# Editing a minibinder against a 2'-5' RNA ligase

The target is a 2'-5' RNA ligase from Petrotogaceae.

Target sequence: MQALLSILPQPFYDRITKLWEELENEFNIKWVKDNIPFPHITWSVAEQYKNIDIKGAIKKATKELDSIAIKTEGLALFTGKKMTLYIPIKPTKELLDFHGHLWDIVNVNETKLNVYYSPKNWFPHITLAVEDINKQNIGNVISYLSERKFKYQIKLESISMVYREVGKDVKIDETFGIPKKPKKKRKNSR

Starting binder: MRRKFKIKFKGRKFKLRRISKNHLHIFKDNNKEYLAELIQFLVDKDIFFSDDSFEEGVEIEEE

Here is the predicted structure of the unmutated complex.
Amino acid sequence: MQALLSILPQPFYDRITKLWEELENEFNIKWVKDNIPFPHITWSVAEQYKNIDIKGAIKKATKELDSIAIKTEGLALFTGKKMTLYIPIKPTKELLDFHGHLWDIVNVNETKLNVYYSPKNWFPHITLAVEDINKQNIGNVISYLSERKFKYQIKLESISMVYREVGKDVKIDETFGIPKKPKKKRKNSR
Amino acid sequence: MRRKFKIKFKGRKFKLRRISKNHLHIFKDNNKEYLAELIQFLVDKDIFFSDDSFEEGVEIEEE
């Protein structure tokens, strides 16, 4: 399994990791923290990326990117067989356009991509709980979290390519920085 | 384009949006006890929504 992620910058990295610790302490909800121990958003998931130039293409895409930010508000719940609690991200045009660009980089050579990350299906989000959130604890978890706004503005700083071997932890292969664009100089400055 | 809905449960309105079947966006400013009760009811009953249906004890209002 391989994926493209953006790891959350500070202070949001610490805010989410602290929230994961609260969920473990209060509810014994720890699968996310134990299995993917860095707060992130996911751009793409594949069995194996088959674009032989993928690292060069991602590096170019991130170097050409003006800053990219995400905005969040509230919680979202998927109540199906694999119940999932997360912080939904507003799908702005800039965010969706960049996601589409990354998708075009990875959707080549019959790569087996997870279709939930396709441009048609993508719901950008920050995962709080999966696997160990269930019918028995969801009401208590919602009551615990219900007055929190989860209203963030997060300037993304990087894209990381990650992989997981069977029975192993997720590992970072390479991280591609998104350049901080300097503030525009005024044409009449002096 | 997805339609926005307000959900009513036991005569109370909630600040939720149905994203798709089994998929809810929960905003702030819900009464936490009533919200927890609604969410527990939905998951206990294994209730799945269509765009045009009412579920037992839950009403969907288009905004």

All structures and binding effects here are computed estimates, untested by experiment.

## Trial 1: H25R+V43E

Problem: The starting binder is our first template. Its His25 hydrogen-bonds to the target's Glu73 backbone and touches Pro88, while its Val43 meets target Met83, Lys135 and Ile138. Does H25R+V43E improve predicted recognition?

Solution: No, it worsens sharply, and no reliable binding mode emerges. A charge beside Met83 and Ile138 may be costly, though either edit could be responsible.

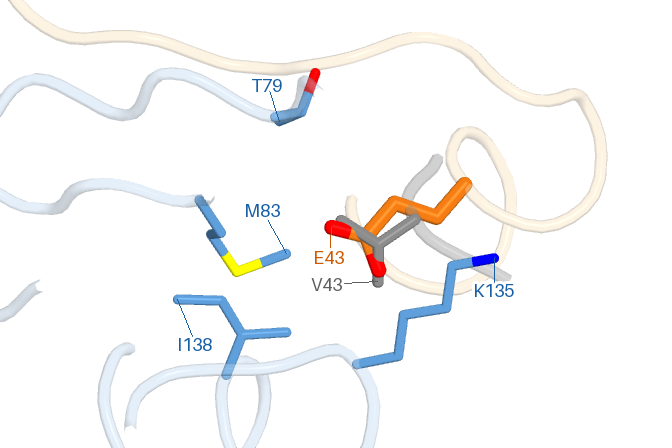
V43E overlaid on the earlier pose near Met83, Lys135 and Ile138, with the old side chain gray, the new one orange and target residues blue. Here and below, any dashes link polar atoms that lie close in one sampled model; some don't hold up in repeat predictions, and the text doesn't count them.

## Trial 2: I19L+H25Y+F27P

Problem: On the binder's strands, Ile19 touches target Phe123, and His25 meets Glu73 and Pro88. Loop residue Phe27 has no steady partner. Does predicted binding drop?

Solution: No, it climbs. Leu19 adds target Pro88, while Tyr25 keeps the hydrogen bond and lies against Glu73, Gly74 and Pro88. Pro27 makes no lasting contact. Broader packing may explain the shared gain, and this becomes the template.

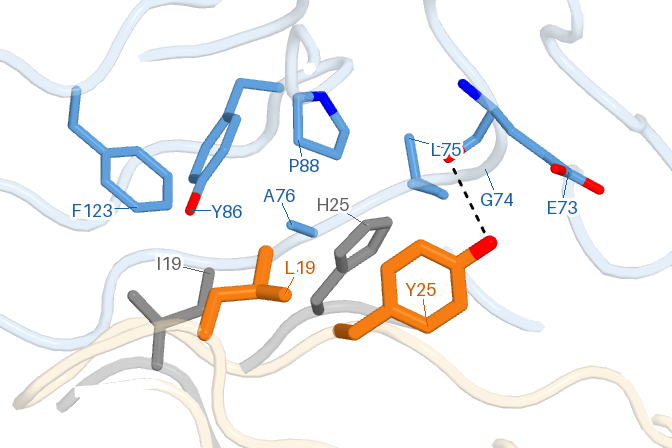
H25Y and I19L near target Glu73, Gly74, Pro88 and Phe123.

## Trial 3: L35E+D44Y

Problem: In the binder's helix, Leu35 rests against target Ile142, and Asp44 grazes Lys135. Any predicted binding penalty?

Solution: Yes, a large one, with no dependable placement on the target. A carboxylate probably suits nonpolar Ile142 poorly, although Tyr44 may contribute.

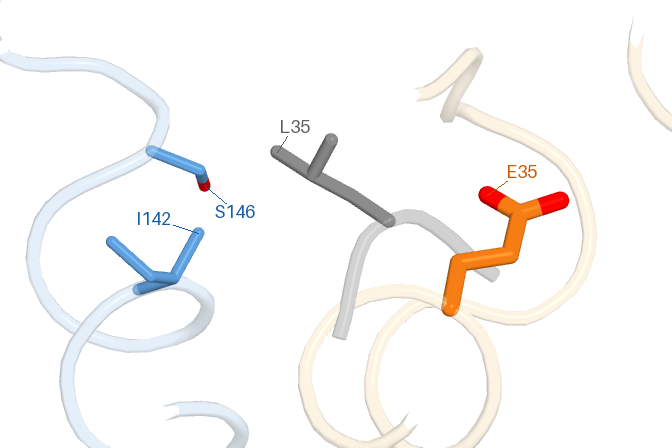
L35E overlaid on the earlier pose beside target Ile142 and Ser146.

## Trial 4: N22I

Problem: Binder loop residue Asn22 touches target Phe78 and hydrogen-bonds to Thr79 through both backbone and side chain. Does isoleucine improve predicted recognition?

Solution: No, it falls steeply, and the binder's position becomes uncertain. Isoleucine cannot make side-chain hydrogen bonds, and its branching may disfavor the turn that presents this backbone to Thr79.

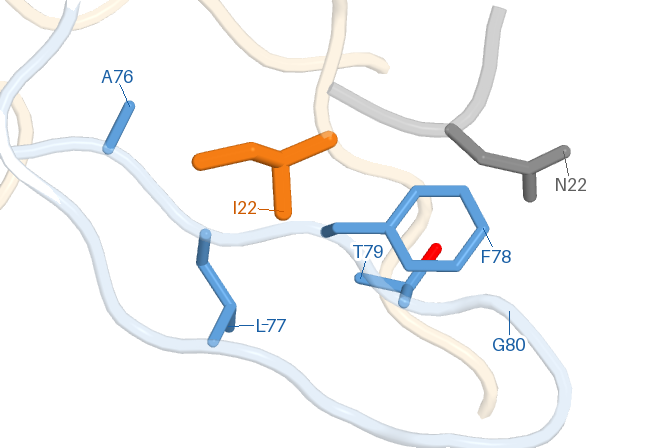
N22I overlaid on the earlier pose near target Phe78 and Thr79.

## Trial 5: Y25N+Q40R

Problem: Binder Tyr25 covers target Glu73, Gly74 and Pro88, and helix residue Gln40 hydrogen-bonds to the Lys135 backbone. Does modeled binding drop?

Solution: Yes. Asn25 only brushes target Leu75 and Ala76, while Arg40 touches Gly139 and hydrogen-bonds to Asn140. The new bond apparently cannot repay the lost ring packing and backbone bonds.

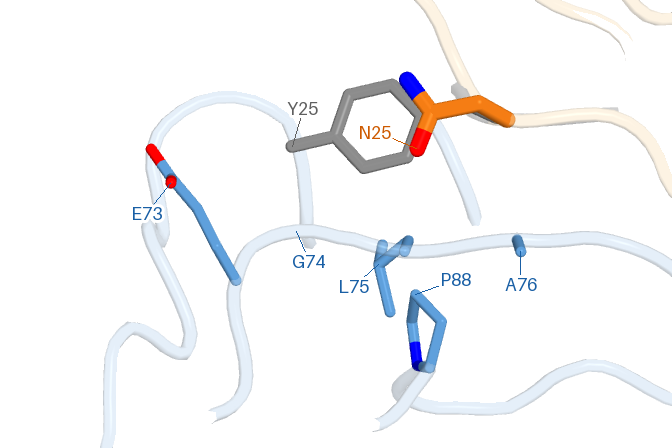
Y25N near target Glu73, Gly74, Leu75, Ala76 and Pro88.

## Trial 6: L19N+H23L

Problem: Binder Leu19 touches target Pro88 and Phe123. Strand residue His23 nestles among Phe78, Tyr86 and Phe123, hydrogen-bonding to Tyr86. Is a penalty expected?

Solution: Yes, a severe one, with no convincing complex. Together the edits remove a nonpolar contact and a hydrogen-bonding ring, and this aromatic patch may need either or both.

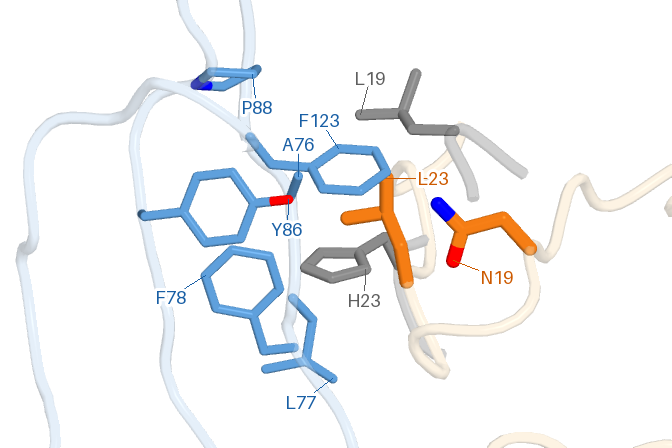
H23L and L19N overlaid on the earlier pose near target Phe78, Tyr86, Pro88 and Phe123.

## Trial 7: H23Y+I26Q

Problem: Binder His23 sits in that aromatic patch. Ile26 pairs its backbone with target Leu75 and contacts Leu75, Ala76 and Ile142. Does predicted recognition improve?

Solution: No, it is far worse, and the docking is unresolved. Tyrosine may crowd the patch, or polar glutamine may suit its greasy neighbors badly.

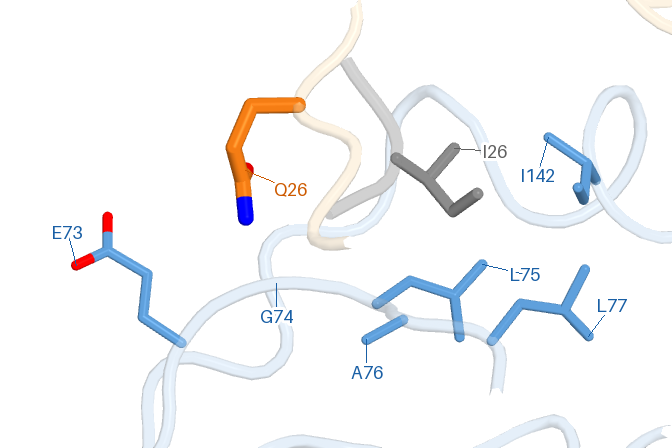
I26Q near target Leu75, Ala76 and Ile142.

## Trial 8: K28D+V58I

Problem: Both are binder loop residues. Lys28 skims target Ser146 through Lys149, and Val58 has no steady contact. Does predicted binding drop?

Solution: No, it rises. Asp28 touches target Glu73 and Lys149 and hydrogen-bonds to the Phe150 and Lys151 backbone, while its own backbone bonds to Glu73. Tyr25 also gains a bond to Glu73. This network plausibly outweighs the repulsion between Asp28 and Glu73, though Ile58, still without a partner, is not tested separately. Both edits enter the template.

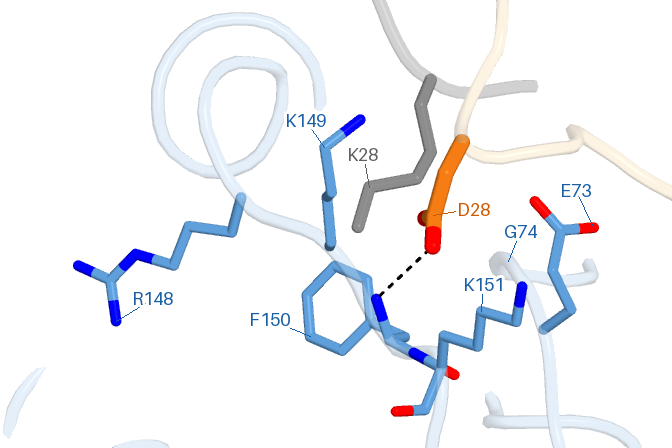
K28D, with the old binder overlaid on the new pose, near target Glu73, Lys149, Phe150 and Lys151.

## Trial 9: Q40L+V43Y

Problem: Binder Gln40 hydrogen-bonds to the backbone of target Lys135 and Gly139, and Val43 touches Lys135 and Ile138. Any computed penalty?

Solution: Yes. Leu40 makes only glancing contacts, Tyr43 reaches target Thr79, Met83 and Lys135, and His23 loses its bond to Tyr86. Added bulk seems a poor trade for those hydrogen bonds.

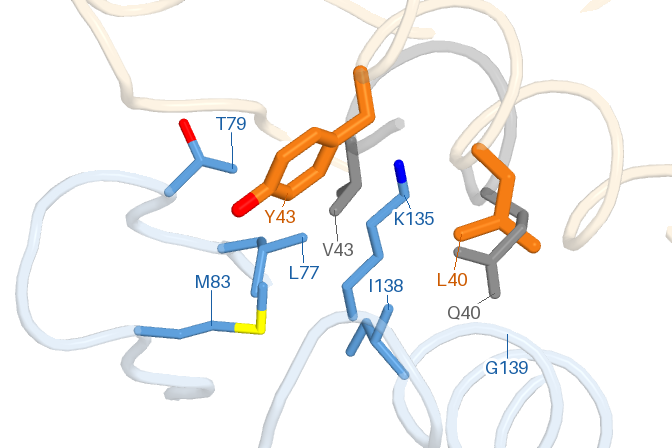
V43Y and Q40L near target Thr79, Met83, Lys135, Ile138 and Gly139.

## Trial 10: A36G

Problem: Ala36, in the binder's helix, touches target Ile142 and Ser143. Does glycine improve predicted recognition?

Solution: Yes, and it joins the template. Gly36 only grazes target Gly139, Ile142 and Ser143, while binder Asn22 gains contact with Thr79 and Gly80. Glycine usually destabilizes helices, but removing the methyl may let the partners settle together better.

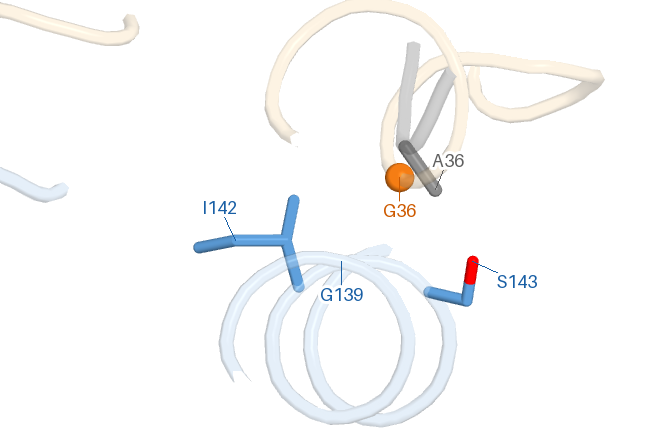
A36G facing target Gly139, Ile142 and Ser143.

## Trial 11: F49G

Problem: Binder loop residue Phe49 leans on target Thr79. Does modeled binding drop without its ring?

Solution: No, it holds about steady. Gly49 has no lasting contact, suggesting that this one contributes little. The template keeps Phe49.

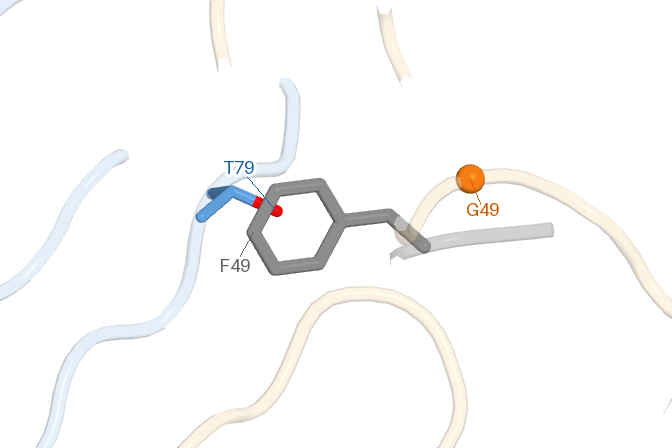
F49G beside target Thr79.

## Trial 12: L24E

Problem: Binder strand residue Leu24 forms a backbone hydrogen bond with target Leu77. Any predicted penalty from glutamate?

Solution: Yes, a heavy one, leaving no trustworthy pose. Glutamate has the same backbone groups, so that contact alone does not explain it. Perhaps the charge disturbs nonpolar packing that holds the strand in place.

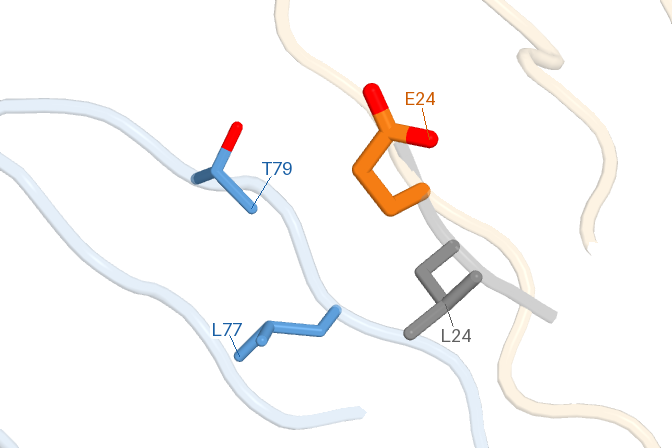
L24E overlaid on the earlier pose near target Leu77 and Thr79.

## Trial 13: P27I+F49Y

Problem: Binder Pro27 lightly touches target Glu73 and Gly74, and Phe49 meets Thr79. Does predicted recognition improve?

Solution: No, it worsens greatly. Tyr49 adds target Lys135, but Ile27 has no steady partner, and Tyr25 and Asp28 each lose a hydrogen bond to Glu73. Proline may brace this loop, though Tyr49 could share the blame.

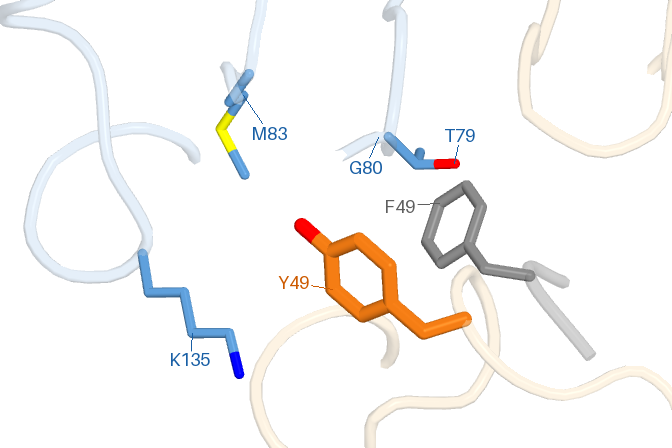
F49Y near target Thr79 and Lys135.

## Trial 14: I26V+L35F

Problem: Binder Ile26 pairs with and rests against target Leu75, while Leu35 meets Ile142. Does computed binding drop?

Solution: Yes, steeply. Val26 retains Leu75 and adds Ile142, but Phe35 scarcely reaches Ile142. Binder Asn22 loses packing with Thr79 and Gly80, and Tyr25 loses a bond to Glu73. Both replacements are nonpolar, so shape is the likely issue.

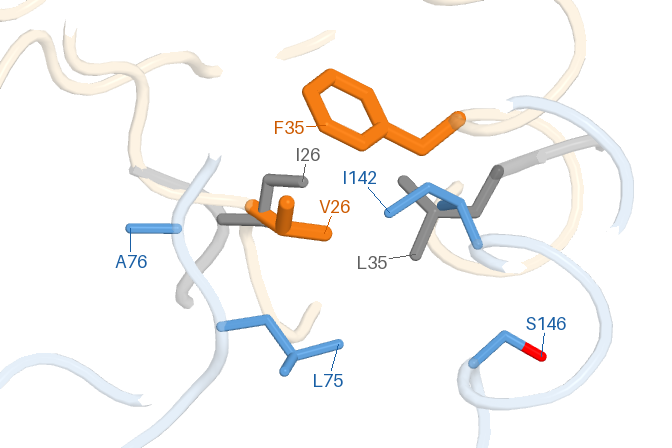
I26V and L35F near target Leu75 and Ile142.

## Trial 15: D28N+F49P

Problem: Binder Asp28 hydrogen-bonds with target Glu73 and the Gly74, Phe150 and Lys151 backbone. Phe49 touches Thr79. Is a penalty expected?

Solution: Yes. Asn28 retains only contact with target Lys149, and Pro49 has no steady partner. Since glycine is tolerated at 49, the lost carboxylate network is the likelier cause, although proline could distort its own loop.

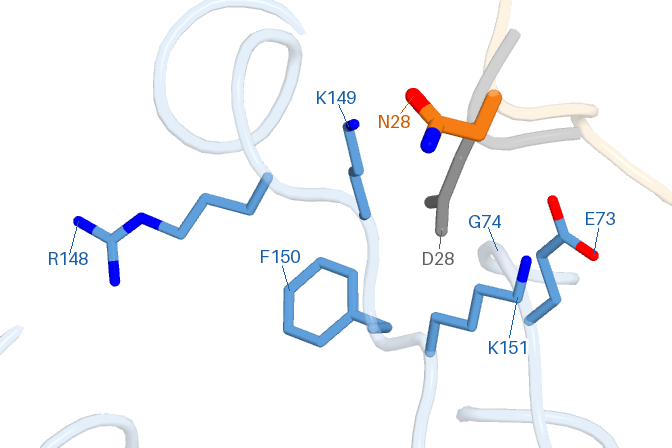
D28N near target Glu73, Gly74, Lys149, Phe150 and Lys151.

## Trial 16: F5L+N31P

Problem: Neither Phe5, on the binder's first strand, nor loop residue Asn31 steadily contacts the target. Does predicted recognition improve?

Solution: Yes, and both edits enter the template. Neither new residue gains a target partner, so contacts offer no explanation. An effect on the binder's own fold is possible.

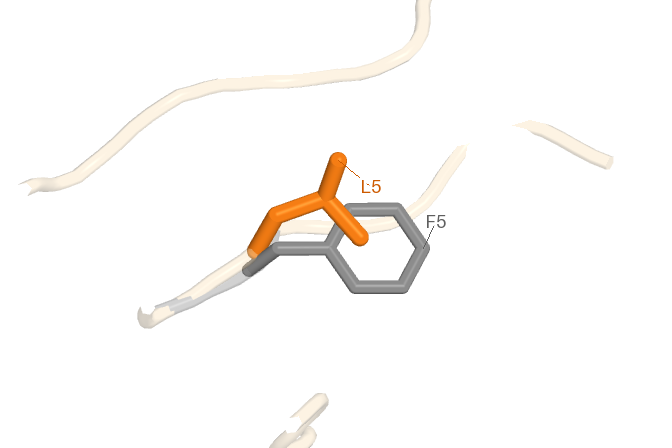
F5L, with no target residue close enough to draw.

## Trial 17: I39F

Problem: Binder helix residue Ile39 rests against target Ile142. Does predicted binding drop with phenylalanine?

Solution: Yes, it drops. Phe39 keeps Ile142 and reaches target Leu77, as does binder Phe49. Despite the added contacts, the ring may be too bulky for this space.

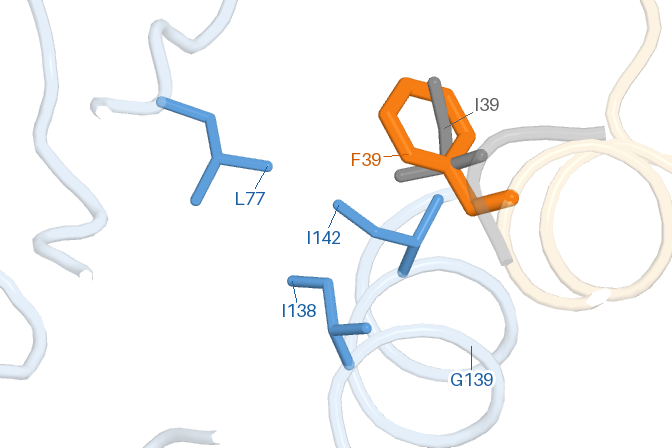
I39F near target Leu77 and Ile142.

## The resulting design

The best design is the template from trial 16, carrying F5L+I19L+H25Y+F27P+K28D+N31P+A36G+V58I. It has a confidently modeled interface and is predicted to bind far better than the start.

Final binder: MRRKLKIKFKGRKFKLRRLSKNHLYIPDDNPKEYLGELIQFLVDKDIFFSDDSFEEGIEIEEE

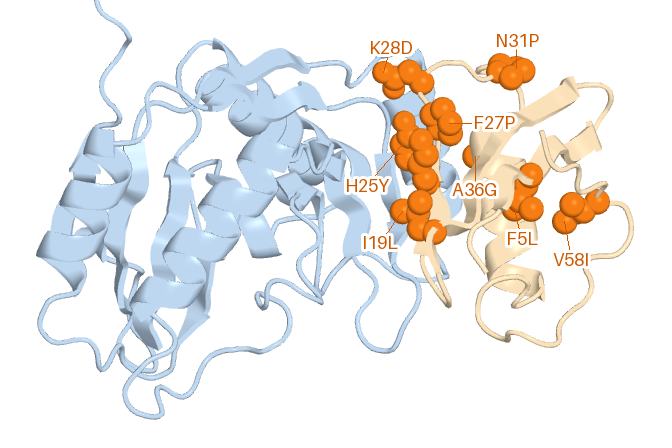
The final complex, with the target pale blue, the binder pale orange and side chains differing from the start as orange spheres.

## What the target wants

The predictions favor a binder strand whose Leu24 and Ile26 pair their backbones with target Leu77 and Leu75, with Asn22 bonding to Thr79. They favor His23 against target Phe78 and Phe123, Tyr25 over Glu73, Gly74 and Pro88, and Pro27 leading into an Asp28 that accepts bonds from the Phe150 and Lys151 backbone.

Along the binder's helix, they favor aliphatic Leu35 and Ile39 against target Ile142, tiny Gly36, Gln40 bonding to the Lys135 and Gly139 backbone, and compact Val43 beside Ile138. Nearby, binder Lys32 forms a salt bridge with target Glu147, while the ring of Phe49 appears dispensable.

Single edits argue against isoleucine at binder position 22, glutamate at 24 and phenylalanine at 39. Combined edits suggest, less firmly, avoiding charge or aromatic bulk at 35 and 43, and keeping the hydrogen-bonding side chains at 23, 25, 28 and 40.